A leucine sits near the end of a helix on the target, a gene transfer agent family protein, with a phenylalanine two turns back and a short polar loop just ahead. Together with a neighbouring helix, they form the site for a 94-residue helical minibinder.

The target sequence: MRPARSFVWPAGEHDFCLGIGELRALEQRSDAGCFVILTRLLTSQWKIDDVLQPIRLGLIGGGMDEREAQRTIDRALEIASPYSLAVPAATILHSFLMWDEEADQPGELKAGTEKAARRSRTEKQDGPSST

The starting binder: SEGLTPEEQLEEMKRKVKSGEISKEELLEMIREALKKELKRVDGMSEAEAEAAVQENLPDDPASKELIRQALENMSDEMIDVFVEFVFKAMRAN

Co-folded model of the target and the binder:
Amino acid sequence: MRPARSFVWPAGEHDFCLGIGELRALEQRSDAGCFVILTRLLTSQWKIDDVLQPIRLGLIGGGMDEREAQRTIDRALEIASPYSLAVPAATILHSFLMWDEEADQPGELKAGTEKAARRSRTEKQDGPSST
Amino acid sequence: SEGLTPEEQLEEMKRKVKSGEISKEELLEMIREALKKELKRVDGMSEAEAEAAVQENLPDDPASKELIRQALENMSDEMIDVFVEFVFKAMRAN
């Protein structure tokens, strides 16, 4: 089983994993192959399930039960739009479609780089929070 | 060791997209090619099948292209990184 990966997103920081079972379930819900789903997310041509299901199924694959995963999605939608959630959906899906089976070690660096890039963007915003 | 590393090439591509040296129109064409390559390589589609799927999912009429281009124009840096990695790896796969 592939190891879970931790991501920061609007509902907090959680462990995600999209194994083969989760990827097949995603394809059934979106009625499209995973690369088509990824392309929809990247080009803003997504359907709601293209956004929500990679996150929900990723939470389940990461160890959360289905009821808790659904509650987490519901909380995320209280504080973020589906438009905002497309970013973490694409990040999670891409991470597990581009698994480092080919002995590519940058995958771990890319996850760390993602977090570092967010911190760098914050530091480049001149000064502390506005209040 | 026999030239620019893949990581260096990837980072250069990310920089060019963020700076605009690679235009959103060029990026869109790279997306179409990346999707077609992956459908053929991973899903086993014929060239004709992959091309039909690309046309259905990334329509190339002028209105559709402009809407997709505008979405790419508003893409966050994080999404740019994901997209460029997808395109870069697809371009290198055979």

All structures and binding changes here are computed, not measured. Each trial makes substitutions in the template, meaning the best binder so far.

Will M75Q and S76P let the binder engage the target more strongly? Both sit in a binder loop, where Met75 rests against target Leu42 and Ser76 grazes target Val87. Yes, far more strongly, by prediction, and both enter the template. Gln75 hydrogen-bonds to the target's Leu42 backbone and Ser44, while binder Asn74 gains a backbone hydrogen bond to target Tyr83. Glutamine probably suits the polar helix end, and proline may stiffen the loop, but neither is tested alone.

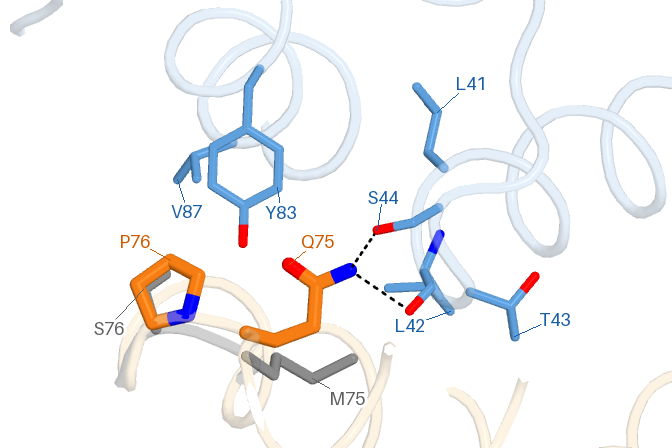
M75Q and S76P near target Leu42, Ser44 and Tyr83, with old side chains gray, new ones orange and target residues blue. Only one of the repeated predictions is pictured each time, with dashes for its possible hydrogen bonds; the discussion ignores those that don't recur across predictions.

Does a variant with Q75V and F83W outperform the template? It replaces that glutamine and binder Phe83, which leans on target Leu42. No, it is predicted to underperform badly. Trp83 hydrogen-bonds to the Leu42 backbone, but Val75 makes no lasting contact, and binder Val82 loses target Ala90 and Thr91. Lost polar bonds, added bulk or both could be responsible.

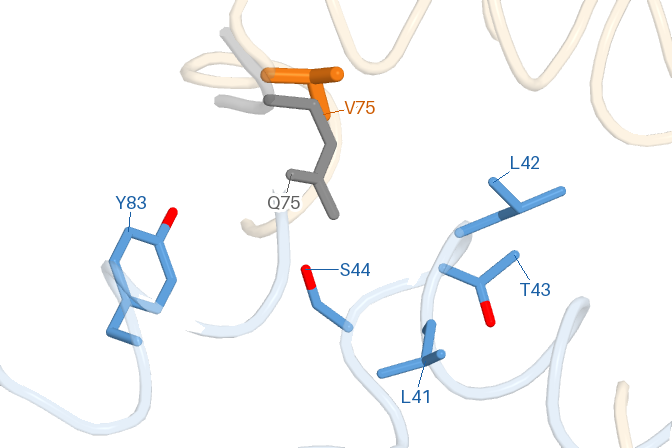
Q75V beside target Leu42 and Ser44.

What do N74L and V82N do to binding? Binder Asn74 bonds to target Tyr83 through its backbone, and Val82, on the binder's fifth helix, nestles among target Leu42, Ala90, Thr91 and His94. Predicted binding becomes much weaker. Leu74 only brushes Tyr83, and Asn82 keeps just Thr91, now with a hydrogen bond. That bond may be poor compensation for valine's nonpolar fit, though either substitution could contribute.

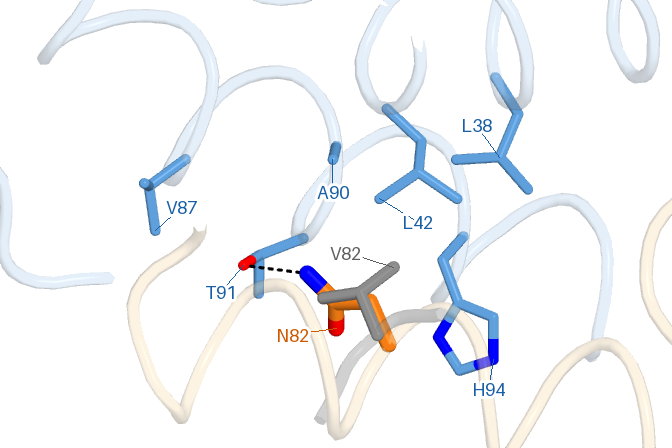
V82N among target Leu42, Ala90, Thr91 and His94.

Suppose E7D, L67R and I68V are introduced: is binding predicted to drop? Of the three, only Ile68, on the fourth helix, has a steady partner, target Thr43. No, it is predicted to rise sharply, and all three join the template. Val68 meets target Thr43 and Gln45, binder Ile31 gains target Leu42, and Asn74 loses its bond to the target. Asp7 and Arg67 make little or no contact. The smaller valine may let the helices settle closer, but the credit belongs to the set.

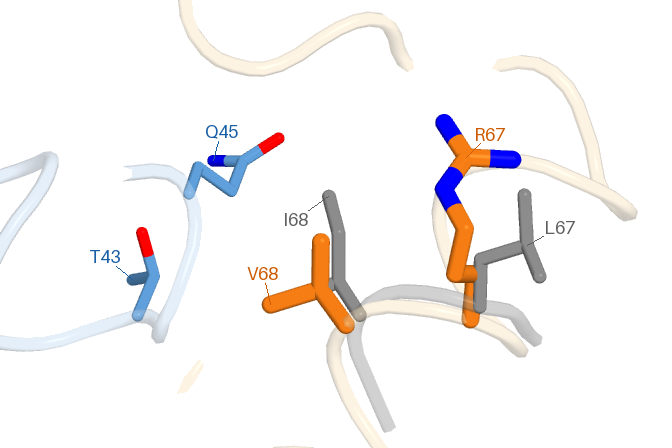
I68V and L67R with target Thr43 and Gln45.

Will D7Y, D43I and L72D strengthen the binder's hold? The old residues make only glancing contacts: Asp7 with target Glu114, Asp43 with target Phe35, and Leu72 with target Leu42 and Thr43. No, the predicted hold is far weaker. The binder cannot be placed reliably, so there are no new contacts to read. One possibility is that a charge replacing Leu72 disturbs the binder's own packing.

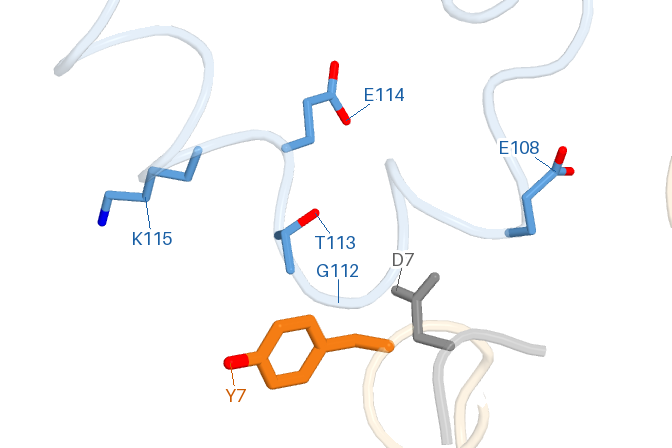
D7Y with target Thr113, Glu114 and Lys115.

Is it fair to say that V42Q with R92S beats the template? Binder Val42, on the second helix, lies against target Phe35, while binder Arg92 has no steady partner. No, the pair is predicted to fall far behind. Gln42 still meets Phe35, and the binder shifts, bringing its Leu58 onto target Thr43. These contacts do not explain the loss.

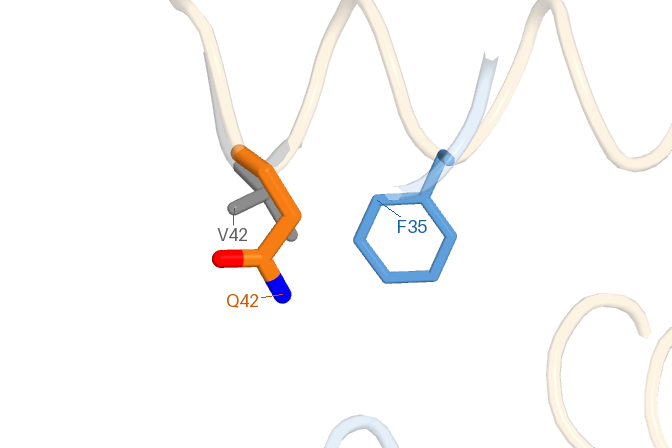
V42Q beside target Phe35.

What follows from K89H, which replaces a fifth-helix lysine lying along target Met98? Modelled binding becomes much weaker. His89 touches target Met98 and Glu101, but the binder moves, and its Ile31 and Phe86 both lose target Leu42. The shorter, stiffer side chain may keep its local contact at the expense of central packing.

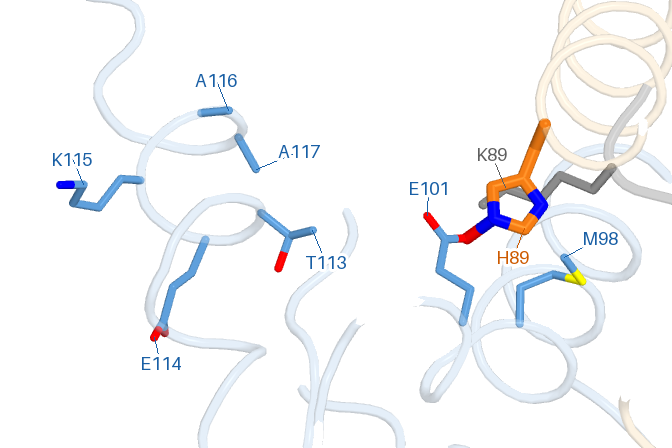
K89H near target Met98 and Glu101.

If F83T replaces the binder's ring against target Leu42, is binding expected to drop? No, it is expected to rise, and the template takes on Thr83. Threonine still touches Leu42, although binder Ile31 no longer does. A compact side chain may fit this crowded spot more easily.

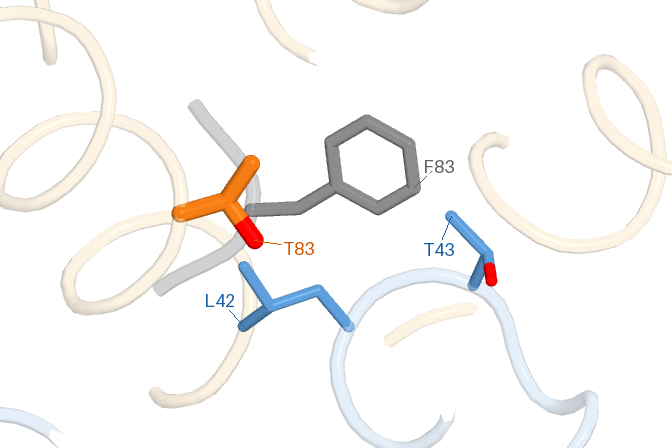
F83T beside target Leu42 and Thr43.

Can P6W and L35S make the binder engage more strongly? Its Pro6 has no stable target contact, while its second-helix Leu35 spans target Phe35, Val36 and Thr39. No, less strongly, by prediction. Trp6 finds no partner, and Ser35 offers only a hydrogen bond to Thr39. Uncovering the greasy patch is the likely cost.

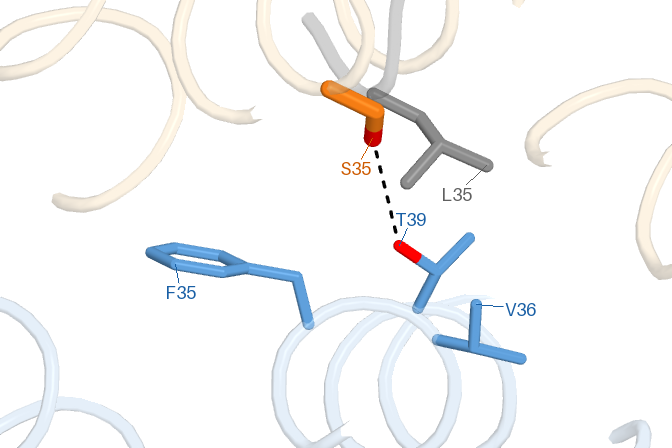
L35S facing target Phe35, Val36 and Thr39.

Does the I31N and M79Q variant outperform the template? Binder Ile31 now rests on target Thr43, and binder Met79 lies among target Leu42, Ala86, Val87 and Ala90. No, it is predicted to underperform. Asn31 merely skims the surface. Gln79 hydrogen-bonds to the backbones of target Leu41 and Ala86 but loses Ala90, and binder Gln75 gives up its own bond to Leu41. Together, the amides seem not to repay the hydrophobic packing they remove.

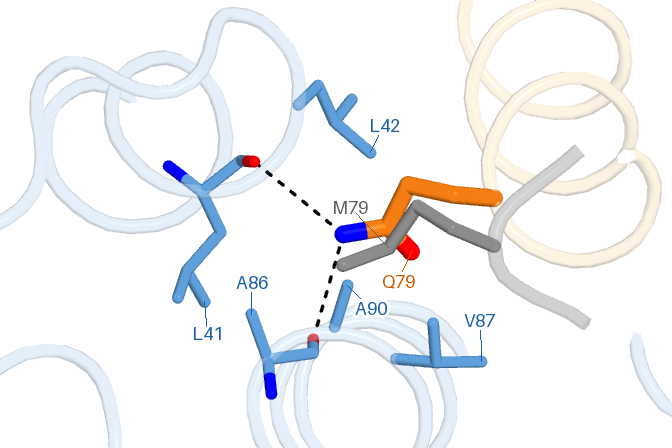
M79Q among target Leu41, Leu42, Ala86 and Val87.

What happens with L35H alone, at the binder position covering target Phe35, Val36 and Thr39? Computed binding becomes much weaker. His35 keeps the first two but loses Thr39. A flat, polar ring probably matches this patch less well than a branched hydrocarbon.

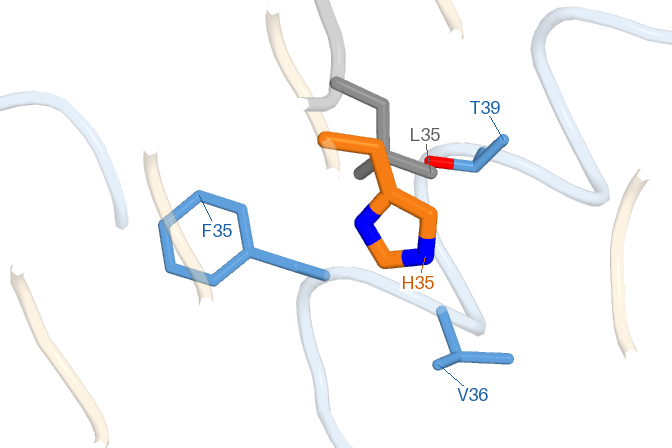
L35H facing target Phe35, Val36 and Thr39.

Assume R92A trims the fifth-helix arginine, which has no steady hold on the target: is binding predicted to drop? No, it is predicted to stay about level, and the template stands. The binder shifts, but Ala92 finds no partner either, suggesting that the arginine is dispensable.

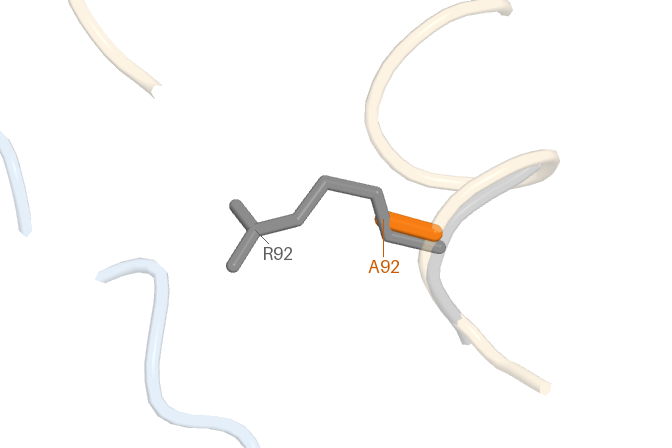
R92A, with no target residue near enough to draw.

Will V42R, replacing the valine against target Phe35, give a stronger grip? No, the predicted grip is about the same, so valine stays. Arg42 keeps Phe35, reaches target Glu101 and hydrogen-bonds to the backbone of target Leu97. The cost of ordering a long, charged side chain may cancel those gains.

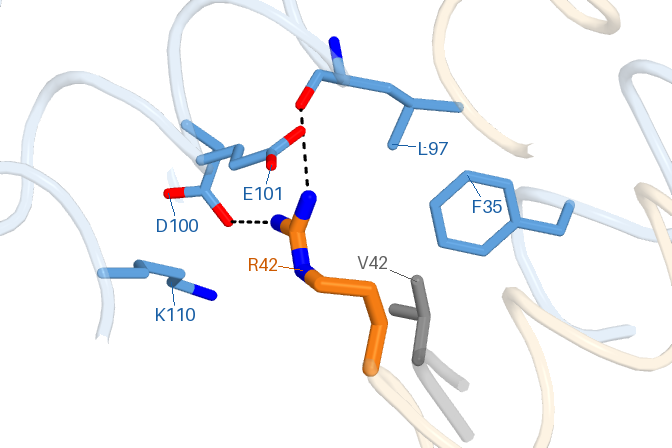
V42R near target Phe35, Leu97 and Glu101.

Does Q75H outdo the template, whose glutamine bonds to target Ser44 and the backbones of target Leu41 and Leu42? No, predicted performance is on par, and glutamine remains. His75 keeps only the Leu42 bond, while binder Met79 and Thr83 lose touch with that leucine. One well-placed hydrogen bond may be enough here.

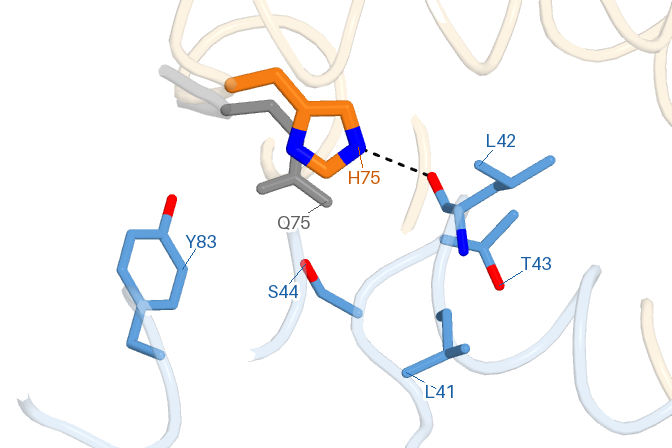
Q75H beside target Leu41, Leu42 and Ser44.

What consequence do L35Q, L58R and E85K have? Binder Leu35 covers target Phe35, Val36 and Thr39, binder Leu58 reaches from a loop to target Thr39 and Thr43, and binder Glu85 grazes target His94. Predicted binding becomes far weaker. The binder shifts, with Gln35 keeping only Thr39 and Arg58 just brushing target Gln45, although Lys85 meets target His94 and Ala103. Losing both leucines plausibly outweighs that gain.

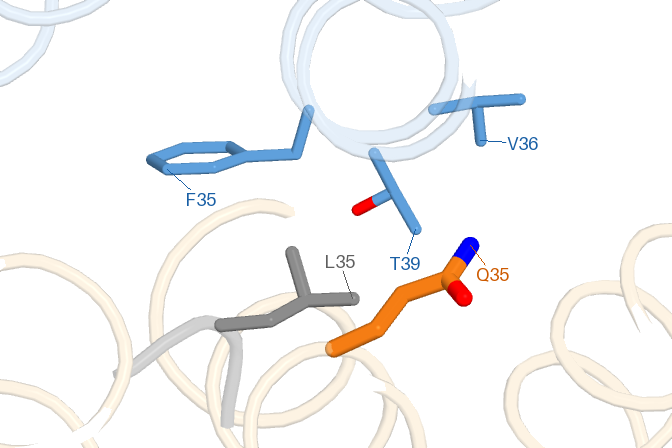
L35Q facing target Phe35, Val36 and Thr39.

With P6N and P76W, is binding expected to fall? Binder Pro6 has no steady partner, and binder Pro76 lightly touches target Tyr83 and Val87. No, it is expected to hold roughly level, and neither is kept. Asn6 stays unengaged, while Trp76 spreads over target Tyr83, Ser84 and Val87. Binder Gln75 loses both bonds to the target backbone, perhaps offsetting the new packing.

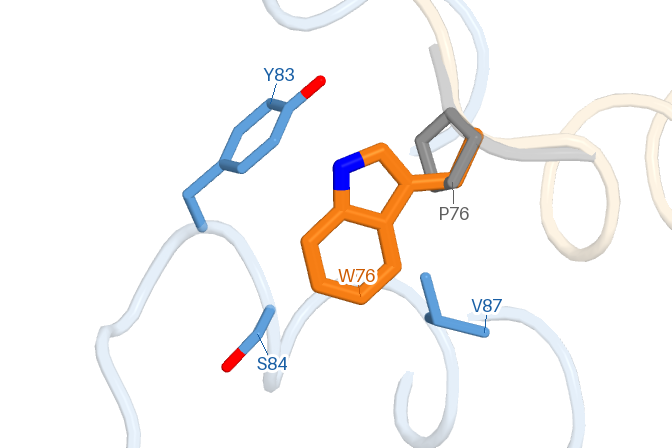
P76W near target Tyr83, Ser84 and Val87.

Will T83I and R92A let the binder engage more strongly? Its Thr83 sits against target Leu42, and its Arg92 lacks a stable contact. No, about as strongly, by prediction, so the template is unchanged. Ile83 keeps Leu42, Ala92 has no partner, and binder Gln75 loses its bond to target Leu41. Compact shape seems to matter more at position 83 than threonine's hydroxyl.

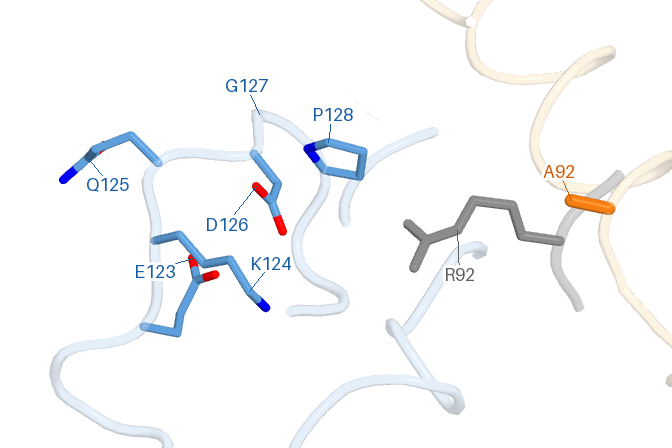
R92A with target residues Glu123 to Pro128.

The best design of the series carries E7D, L67R, I68V, M75Q, S76P and F83T, and is predicted to bind far better than the start.

Its sequence: SEGLTPDEQLEEMKRKVKSGEISKEELLEMIREALKKELKRVDGMSEAEAEAAVQENLPDDPASKERVRQALENQPDEMIDVTVEFVFKAMRAN

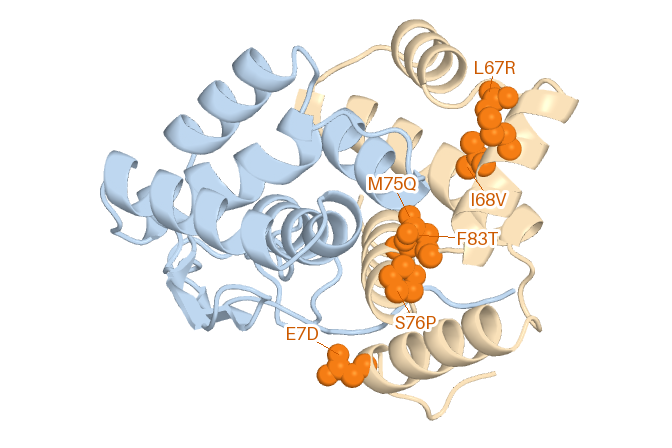
The final complex, with the target pale blue, the binder pale orange and side chains that differ from the start as orange spheres.

The predictions favor a mostly nonpolar collar around target Leu42, built from binder Met79, Val82 and Phe86, with a compact threonine or isoleucine at 83. They also favor leucine at binder position 35, over target Phe35, Val36 and Thr39. The best design covers target Thr43 with the aliphatic Ile31, Leu58 and Val68. At the edges, binder position 75 suits glutamine or histidine, able to bond to the target's helix end, and lysine does much better than histidine at 89, beside target Met98.

The same predictions argue against aromatic bulk at binder position 83 and against trading hydrophobic packing for polar side chains at 35, 79 or 82, though the evidence for the last two comes from paired substitutions. Variants gain a hydrogen bond at each of those positions and still rank lower.